The target is the putative pyridoxamine 5'-phosphate oxidase domain-containing protein from Mumia: MSAVLVQHRRHRRRADVADGPESADAVRRSAYWSLWGQRHFPWALLAEGERVLLLDSWSSGSRLTWLVEARDVLRASVSSRQEAVTVLSDWMGEPSHDVEASDYLRGSTVESGVVLGWRPSPLAWLGAARPDGLRVERNGWAVARTEDLDAWGVDLTP

The starting binder is a 76-residue minibinder: SSEKELEAVEEYLEDLIDPFEFKVDELQDQMIKMLKKAIKNGDGEEAEEISEKFEKRYEILFEIFLEDLIEVLEEQ

Predicted structure:
Amino acid sequence: MSAVLVQHRRHRRRADVADGPESADAVRRSAYWSLWGQRHFPWALLAEGERVLLLDSWSSGSRLTWLVEARDVLRASVSSRQEAVTVLSDWMGEPSHDVEASDYLRGSTVESGVVLGWRPSPLAWLGAARPDGLRVERNGWAVARTEDLDAWGVDLTP
Amino acid sequence: SSEKELEAVEEYLEDLIDPFEFKVDELQDQMIKMLKKAIKNGDGEEAEEISEKFEKRYEILFEIFLEDLIEVLEEQ
């Protein structure tokens, strides 16, 4: 049975969804990462070239926006918070103080665990409404099976 | 309509709450693991320091959650 990964992106300060698509360049410049106390879905499945659907949410509504490929995938075990900052700083190419001050890391409770990082390479803009049956796990990831995508009218073929 | 707007906000609040609960569960797991080690070693001072560290981390986590929640309410 075939399936596609979904990553949820919750947007904090945007009430309006722009009428046009988010630019491919903006997507390409993004980097996504998680620091977890242990491995969680999709640790083993998120590989170089893996297809991911972006689910974007604003207080005004949610949308499946981009189909992307995962690039530059980082998987690391870290035994301290300082090690996590170092690993992420090196991977992102950003100063450690910027990484440490980020909202995600500032709000992290993890002292040791794992890091999963990846960069999107845009394939296609979808702009589809969030399907009612798409269930997002509490860590922000989901799976969309082929039969569900077909039922929702989401076509991923080029 | 105001009903569709309310439904969208309710869905968004769920999307805000779920990650928060995930992080609280992680906090509890990490704190308990470290406290058990300190208690096994009979180190009351270490246990107190661990409790204070994780209380401070929860306060930061909750502050971020409240900031997000307030922003949603102000957009209404």

The site was rich in arginine. The binder's first helix ran from the target's Arg10 and Arg130, past Arg138 and Trp36, to a loop carrying Thr109 and Glu111. Its second helix met the target's Arg81, Arg106, Arg12 and Arg13. All structures and outcomes here are predictions from a model, and none has been checked in the lab. Below, mutated residues belong to the binder, and the partners they touch belong to the target.

The first design changed Phe22 to Pro and Glu26 to Arg. Phe22 had packed against Trp36, His40, Arg138 and Asn139, while Glu26 touched Trp36 and hydrogen-bonded to the Gly37 backbone. Predicted binding was far weaker, and the model could not place the binder with confidence. Proline removes the aromatic ring and tends to disrupt helices, and arginine adds positive charge near a positive surface, so either could have been responsible.

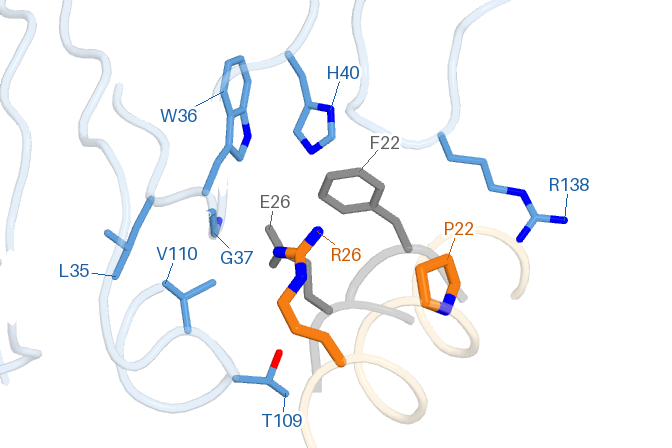
Glu26 to Arg and Phe22 to Pro near the target's Trp36, His40 and Arg138, with old side chains gray, new ones orange and target residues blue. These views use one predicted model apiece and draw its polar contacts as dashes; the text counts only contacts that most of the models share.

Next came Asp15 to Thr, Leu16 to Ile, Glu21 to Asp and Lys53 to Glu. Asp15 had touched His8, hydrogen-bonded to Ser57 and formed a salt bridge with Arg130. Leu16 lay against Arg10, Glu21 grazed Arg138, and Lys53 paired with Glu111. Predicted binding hardly moved. Thr15 and Ile16 both packed against Arg10, but the salt bridges to Arg130 disappeared and Glu53 faced a like charge, suggesting that those ion pairs were dispensable here.

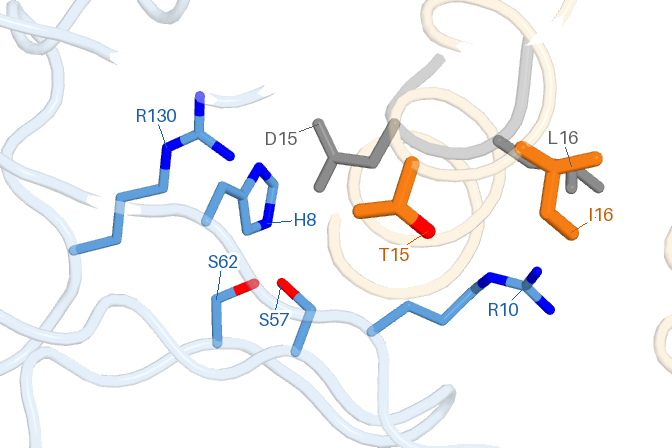
Asp15 to Thr and Leu16 to Ile beside the target's His8, Arg10 and Arg130.

Another design combined Leu27 to Arg, Gln30 to Lys, Leu61 to Tyr and Glu71 to Met. Leu27 had rested on Thr109, and Gln30 had hydrogen-bonded to the backbone of Glu111 and Ser112. Leu61 only brushed that loop, and Glu71 lay against Arg13. The result was much weaker predicted binding, with no reliable binding position. Lost backbone hydrogen bonds and added positive charge are both plausible causes.

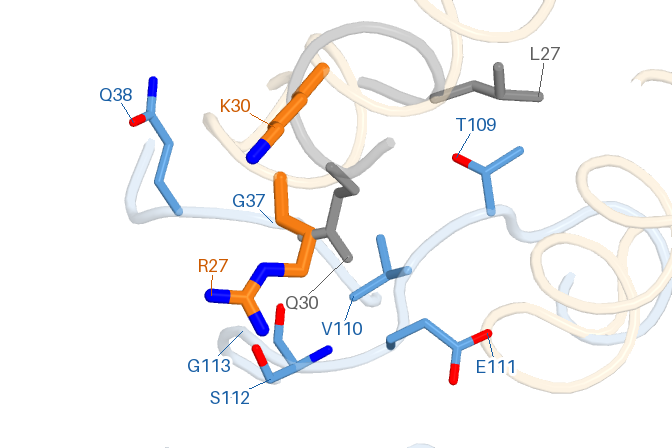
Gln30 to Lys and Leu27 to Arg, overlaid on the earlier pose near the target's Thr109, Glu111 and Ser112.

Val9 to His, Arg57 to Trp, Glu67 to Asp and Gln76 to Arg followed. Arg57 had packed against Arg81 and Thr109 and formed a salt bridge with Glu111, and Glu67 had paired with Arg12. Val9 grazed Ser59, while Gln76 had no lasting partner. Binding was predicted to be far weaker. Trp57 touched Thr109 and Glu111 but offered no charge, and the shorter Asp67 no longer reached Arg12. Those lost salt bridges may explain the drop.

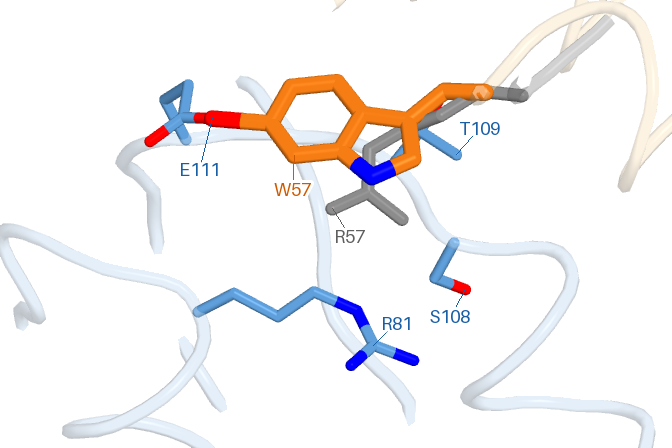
Arg57 to Trp among the target's Arg81, Thr109 and Glu111.

The next design changed Leu16 to Gln, Asp18 to Lys, Glu21 to Gln and Glu26 to Gln. Leu16 had touched Arg10, Asp18 and Glu21 sat by Arg138, and Glu26 met Trp36 and Gly37. Computed binding came out much weaker. Gln26 kept the old contacts, but Gln16 barely reached Arg10, and the binder's Tyr12 and Asp68 lost that arginine too. Removing acids and placing lysine against Arg138 probably also suited this positive site poorly.

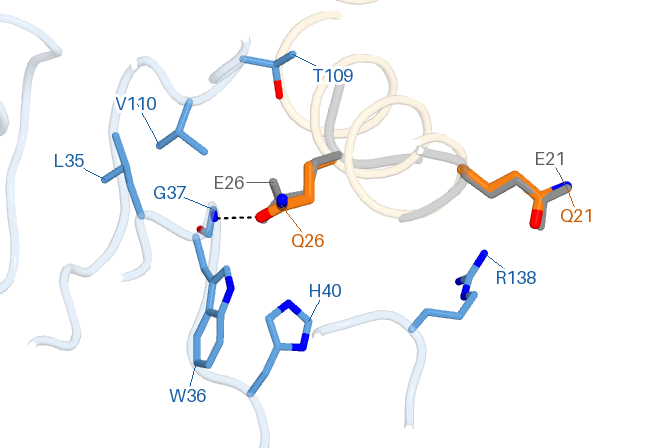
Glu26 to Gln and Glu21 to Gln with the target's Trp36, Gly37 and Arg138.

Tyr12 to Phe was then paired with Phe22 to Met. Tyr12 had packed against Arg10, Ser57, Trp58 and Ser59 and hydrogen-bonded to Arg10 and the His11 backbone, while Phe22 filled the patch by Trp36. This design was predicted to bind far more weakly. Phe12 kept the packing but, lacking a hydroxyl, lost the hydrogen bonds, and Met22 lost Trp36 and His40. Either loss could have mattered.

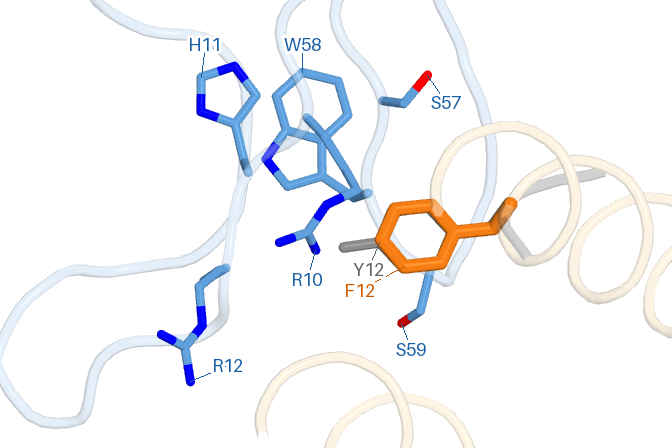
Tyr12 to Phe beside the target's Arg10, His11 and Trp58.

Pro19 to Glu and Glu75 to Asp came next. Pro19 had only grazed Arg138, and Glu75 had hydrogen-bonded to Ser59. Predicted binding was stronger, and this became the best design so far, carrying both mutations forward. Glu19 formed a salt bridge with Arg10, the binder's Glu71 gained one with Arg13, and Asp75 only brushed Ser59. The added acid and the removal of a proline from a helix are likely explanations, though neither mutation was tested alone.

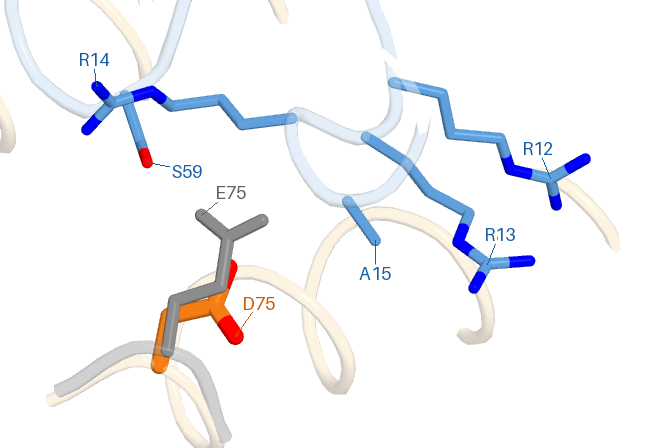
Glu75 to Asp near the target's Arg13, Arg14 and Ser59.

On that background, a design changed Glu21 to Asp and Gln28 to Ile. Glu21 had skimmed Arg138, and Gln28 had no steady partner. The prediction stayed about level, so neither was kept. The new residues were just as peripheral as the old, which probably explains it.

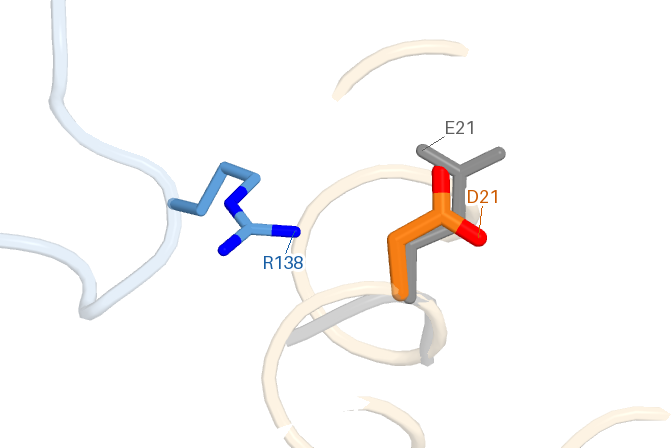
Glu21 to Asp next to the target's Arg138.

Phe22 to Leu came with Lys23 to Arg. Phe22 had spanned Trp36, His40, Arg138 and Asn139, whereas Lys23 lightly touched Gly107 and Thr109. Predicted binding was weaker. Arg23 gained hydrogen bonds to Tyr104 and the Leu35 backbone, but Leu22 lost His40, and the binder's Glu71 lost its salt bridge to Arg13. Leucine may have filled the patch less well than a flat ring.

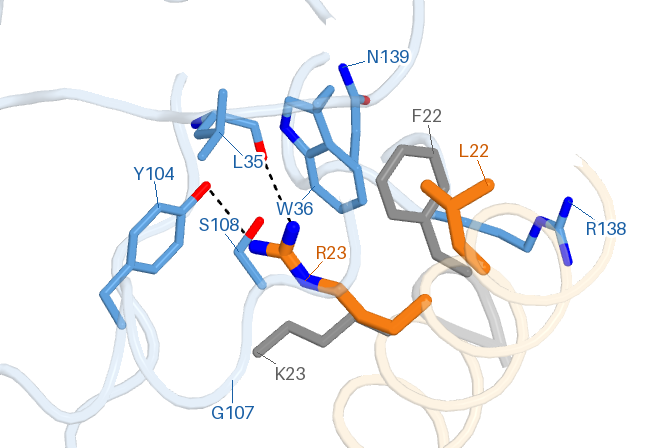
Phe22 to Leu and Lys23 to Arg near the target's Trp36, Tyr104 and Arg138.

Asp18 to Tyr and Ile60 to Gly altered residues that had packed against Arg138 and Arg106, respectively. The model predicted weaker binding. Tyr18 still lay against Arg138, but Gly60 lost contact with the target. Glycine removes the packing surface and can loosen a helix, making it the likelier culprit.

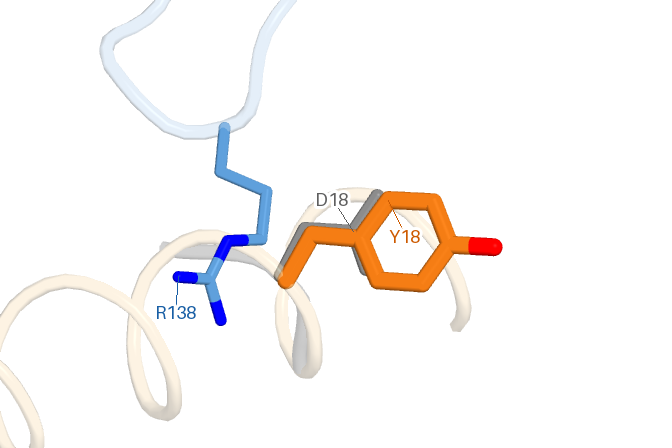
Asp18 to Tyr beside the target's Arg138.

Then came Asp15 to Phe and Glu19 to Asp. Asp15 had touched His8 and paired with Arg130, and Glu19 had paired with Arg10. Predicted binding was essentially unchanged. Phe15 spread across His8, Ser57, Arg130 and Val136, while the shorter Asp19 lost its salt bridge. Broader packing may have offset the lost ion pairs.

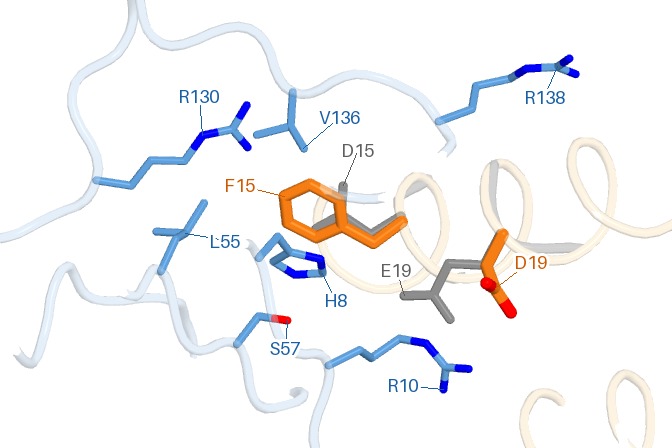
Asp15 to Phe and Glu19 to Asp among the target's His8, Arg10, Arg130 and Val136.

The following design combined Val9 to Lys, Asp18 to Tyr, Leu27 to Gly and Lys53 to Leu. Val9 had grazed Ser59, Asp18 touched Arg138, Leu27 packed against Thr109, and Lys53 paired with Glu111. Binding was predicted to be stronger, and all four carried forward in the best design so far. Tyr18 packed against Arg138, Gly27 kept a backbone hydrogen bond to Thr109, and Leu53 touched Glu111. Lys9 stayed marginal, and the binder's Asp75 gained a hydrogen bond to Ser59. An aromatic ring can pack well against arginine, but the contacts do not single out a cause.

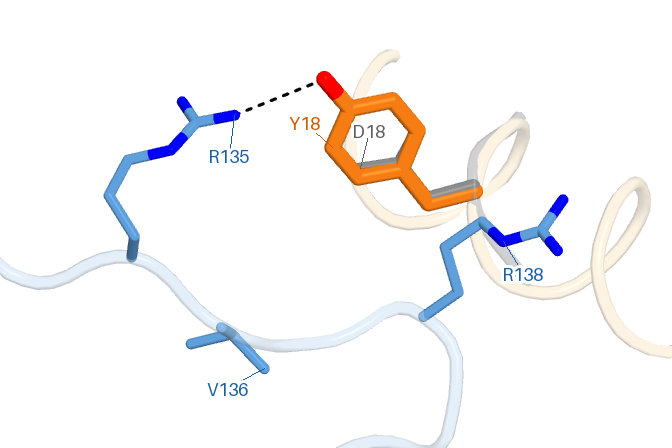
Asp18 to Tyr with the target's Arg135, Val136 and Arg138.

Glu11 to Pro and Arg57 to Leu came next. Glu11 had bonded to Ser62 and paired with Arg130, and Arg57 had paired with Glu111. Predicted binding became far weaker. Pro11 made no lasting contact, and Leu57 touched Arg81 and Thr109 but lost Glu111, as did the binder's Met34 and Phe54. A distorted helix and a loosened hold on Glu111 may both have contributed.

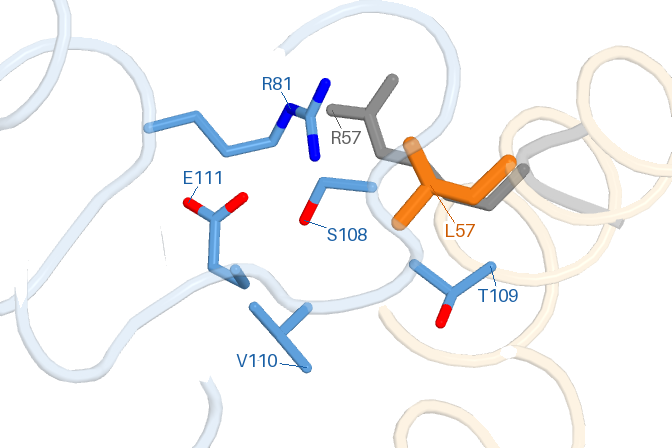
Arg57 to Leu near the target's Arg81, Thr109 and Glu111.

Leu61 to Ser was paired with Glu71 to Tyr. Leu61 had skimmed Gly107 and Thr109, and Glu71 had formed a salt bridge with Arg13. Computed binding was much weaker, and the binder's placement became uncertain. Tyrosine cannot supply the acid's charge, and Leu61 may have supported the binder's own fold.

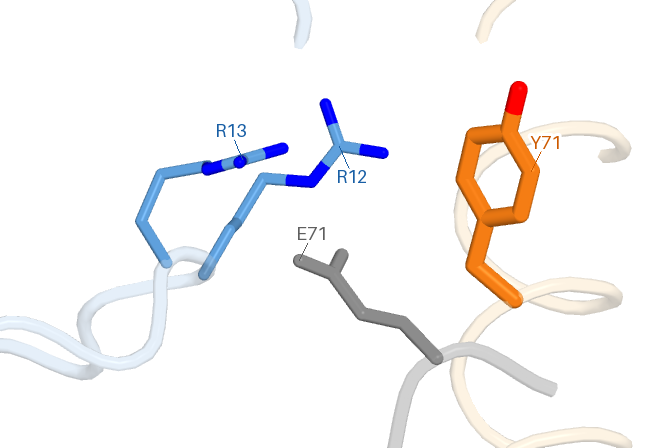
Glu71 to Tyr, overlaid on the earlier pose beside the target's Arg12 and Arg13.

Another design changed Asp15 to Leu, Glu19 to Gln, Gln30 to Pro and Phe54 to Ile. The acids had paired with Arg130 and Arg10, Gln30 bonded to the backbone of Glu111 and Ser112, and Phe54 touched Glu111. Far weaker binding was predicted, with no dependable arrangement of the complex. Proline in the helix is a strong suspect, though the lost acids could also have mattered.

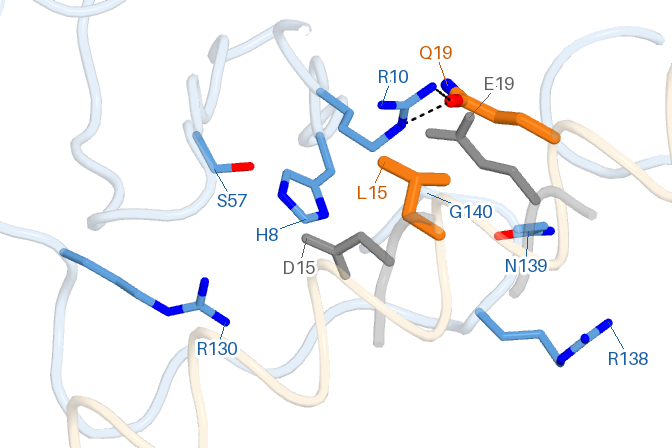
Asp15 to Leu and Glu19 to Gln near the target's His8, Arg10 and Arg130.

Glu21 to Asp returned alongside Leu53 to Thr. Glu21 had brushed Arg138, and Leu53 had rested on Glu111. Predicted binding held roughly steady. Asp21 formed a salt bridge with Arg138 and Thr53 kept the Glu111 contact, so both positions appeared tolerant.

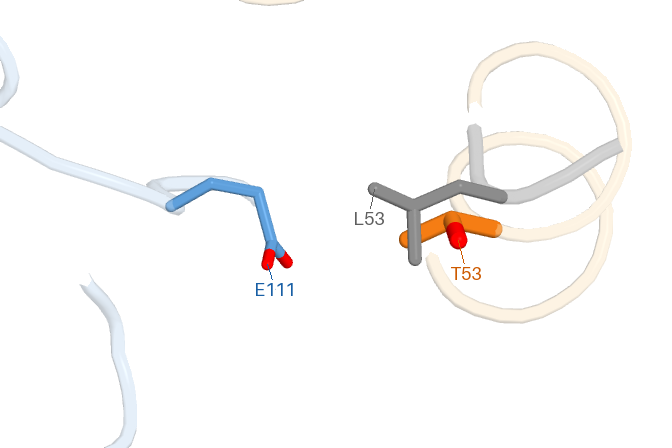
Leu53 to Thr beside the target's Glu111.

Gly27 to Thr, Arg57 to Gln, Tyr58 to Phe and Glu71 to Gln were tried together. Gly27 had bonded to Thr109 through its backbone, Tyr58 grazed the same residue, and Arg57 and Glu71 paired with Glu111 and Arg13. Predicted binding was much weaker. Thr27 packed against and hydrogen-bonded to Thr109, while Phe58 lost touch. Both glutamines gave up salt bridges, suggesting that polarity could not stand in for charge.

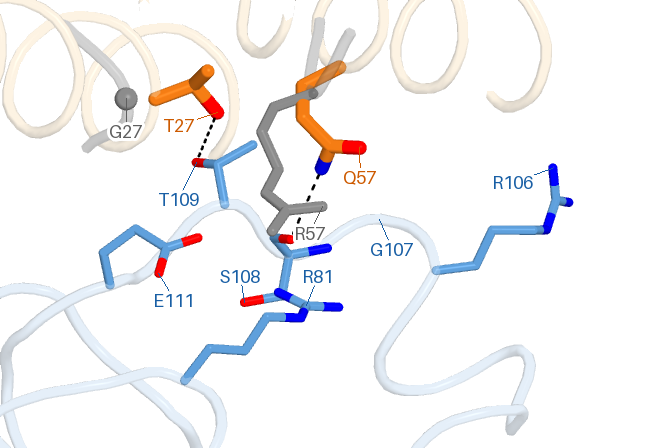
Arg57 to Gln and Gly27 to Thr near the target's Arg81, Thr109 and Glu111.

Asp15 to Leu was also tried with Lys23 to Phe. Asp15 had touched His8 and paired with Arg130, and the Lys23 backbone had bonded to Thr109. The design was predicted to bind more weakly. Phe23 kept that bond and reached Tyr104, but Leu15 touched only His8, and the binder's Glu11 lost its hydrogen bond to Ser62. Since threonine and phenylalanine at position 15 had been tolerated in other combinations, losing the acid seems an incomplete explanation.

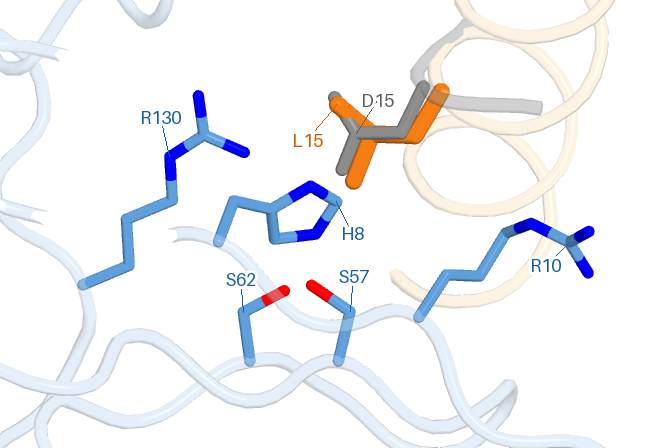
Asp15 to Leu among the target's His8, Arg10 and Arg130.

The best design overall carried Val9 to Lys, Asp18 to Tyr, Pro19 to Glu, Leu27 to Gly, Lys53 to Leu and Glu75 to Asp. Its predicted binding was far stronger than the starting binder's, and its interface was modelled with confidence.

Its sequence is: SSEKELEAKEEYLEDLIYEFEFKVDEGQDQMIKMLKKAIKNGDGEEAEEISELFEKRYEILFEIFLEDLIEVLEDQ

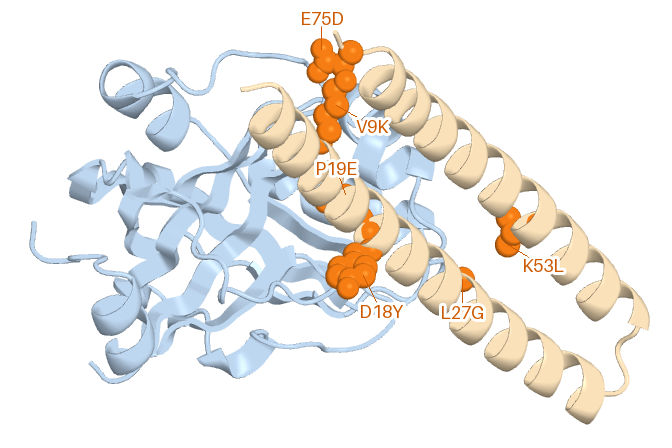
The final complex, with the target pale blue, the binder pale orange and side chains that differ from the start as orange spheres.

The predictions favored a binder that met this target's arginines with acids: Glu11 at Arg130, Glu19 and Asp68 at Arg10, Asp25 at Arg138, Glu67 at Arg12, Glu71 at Arg13 and Asp75 at Arg14. They also favored the binder's Tyr12, with its ring and hydroxyl, Phe22 against the target's Trp36 and His40, and Ile60 against its Arg106. At the target's Glu111 loop, they favored Gln30 for backbone hydrogen bonds and Arg57 for a salt bridge. Because mutations always came in groups, these preferences are inferences, and some of those acids were never varied.

Binder positions 21 and 53 appeared flexible, and position 18 accommodated an aromatic ring. The predictions argued against putting proline in the first helix, stripping several acids at once, or replacing the binder's Phe22, Arg57 or Glu71.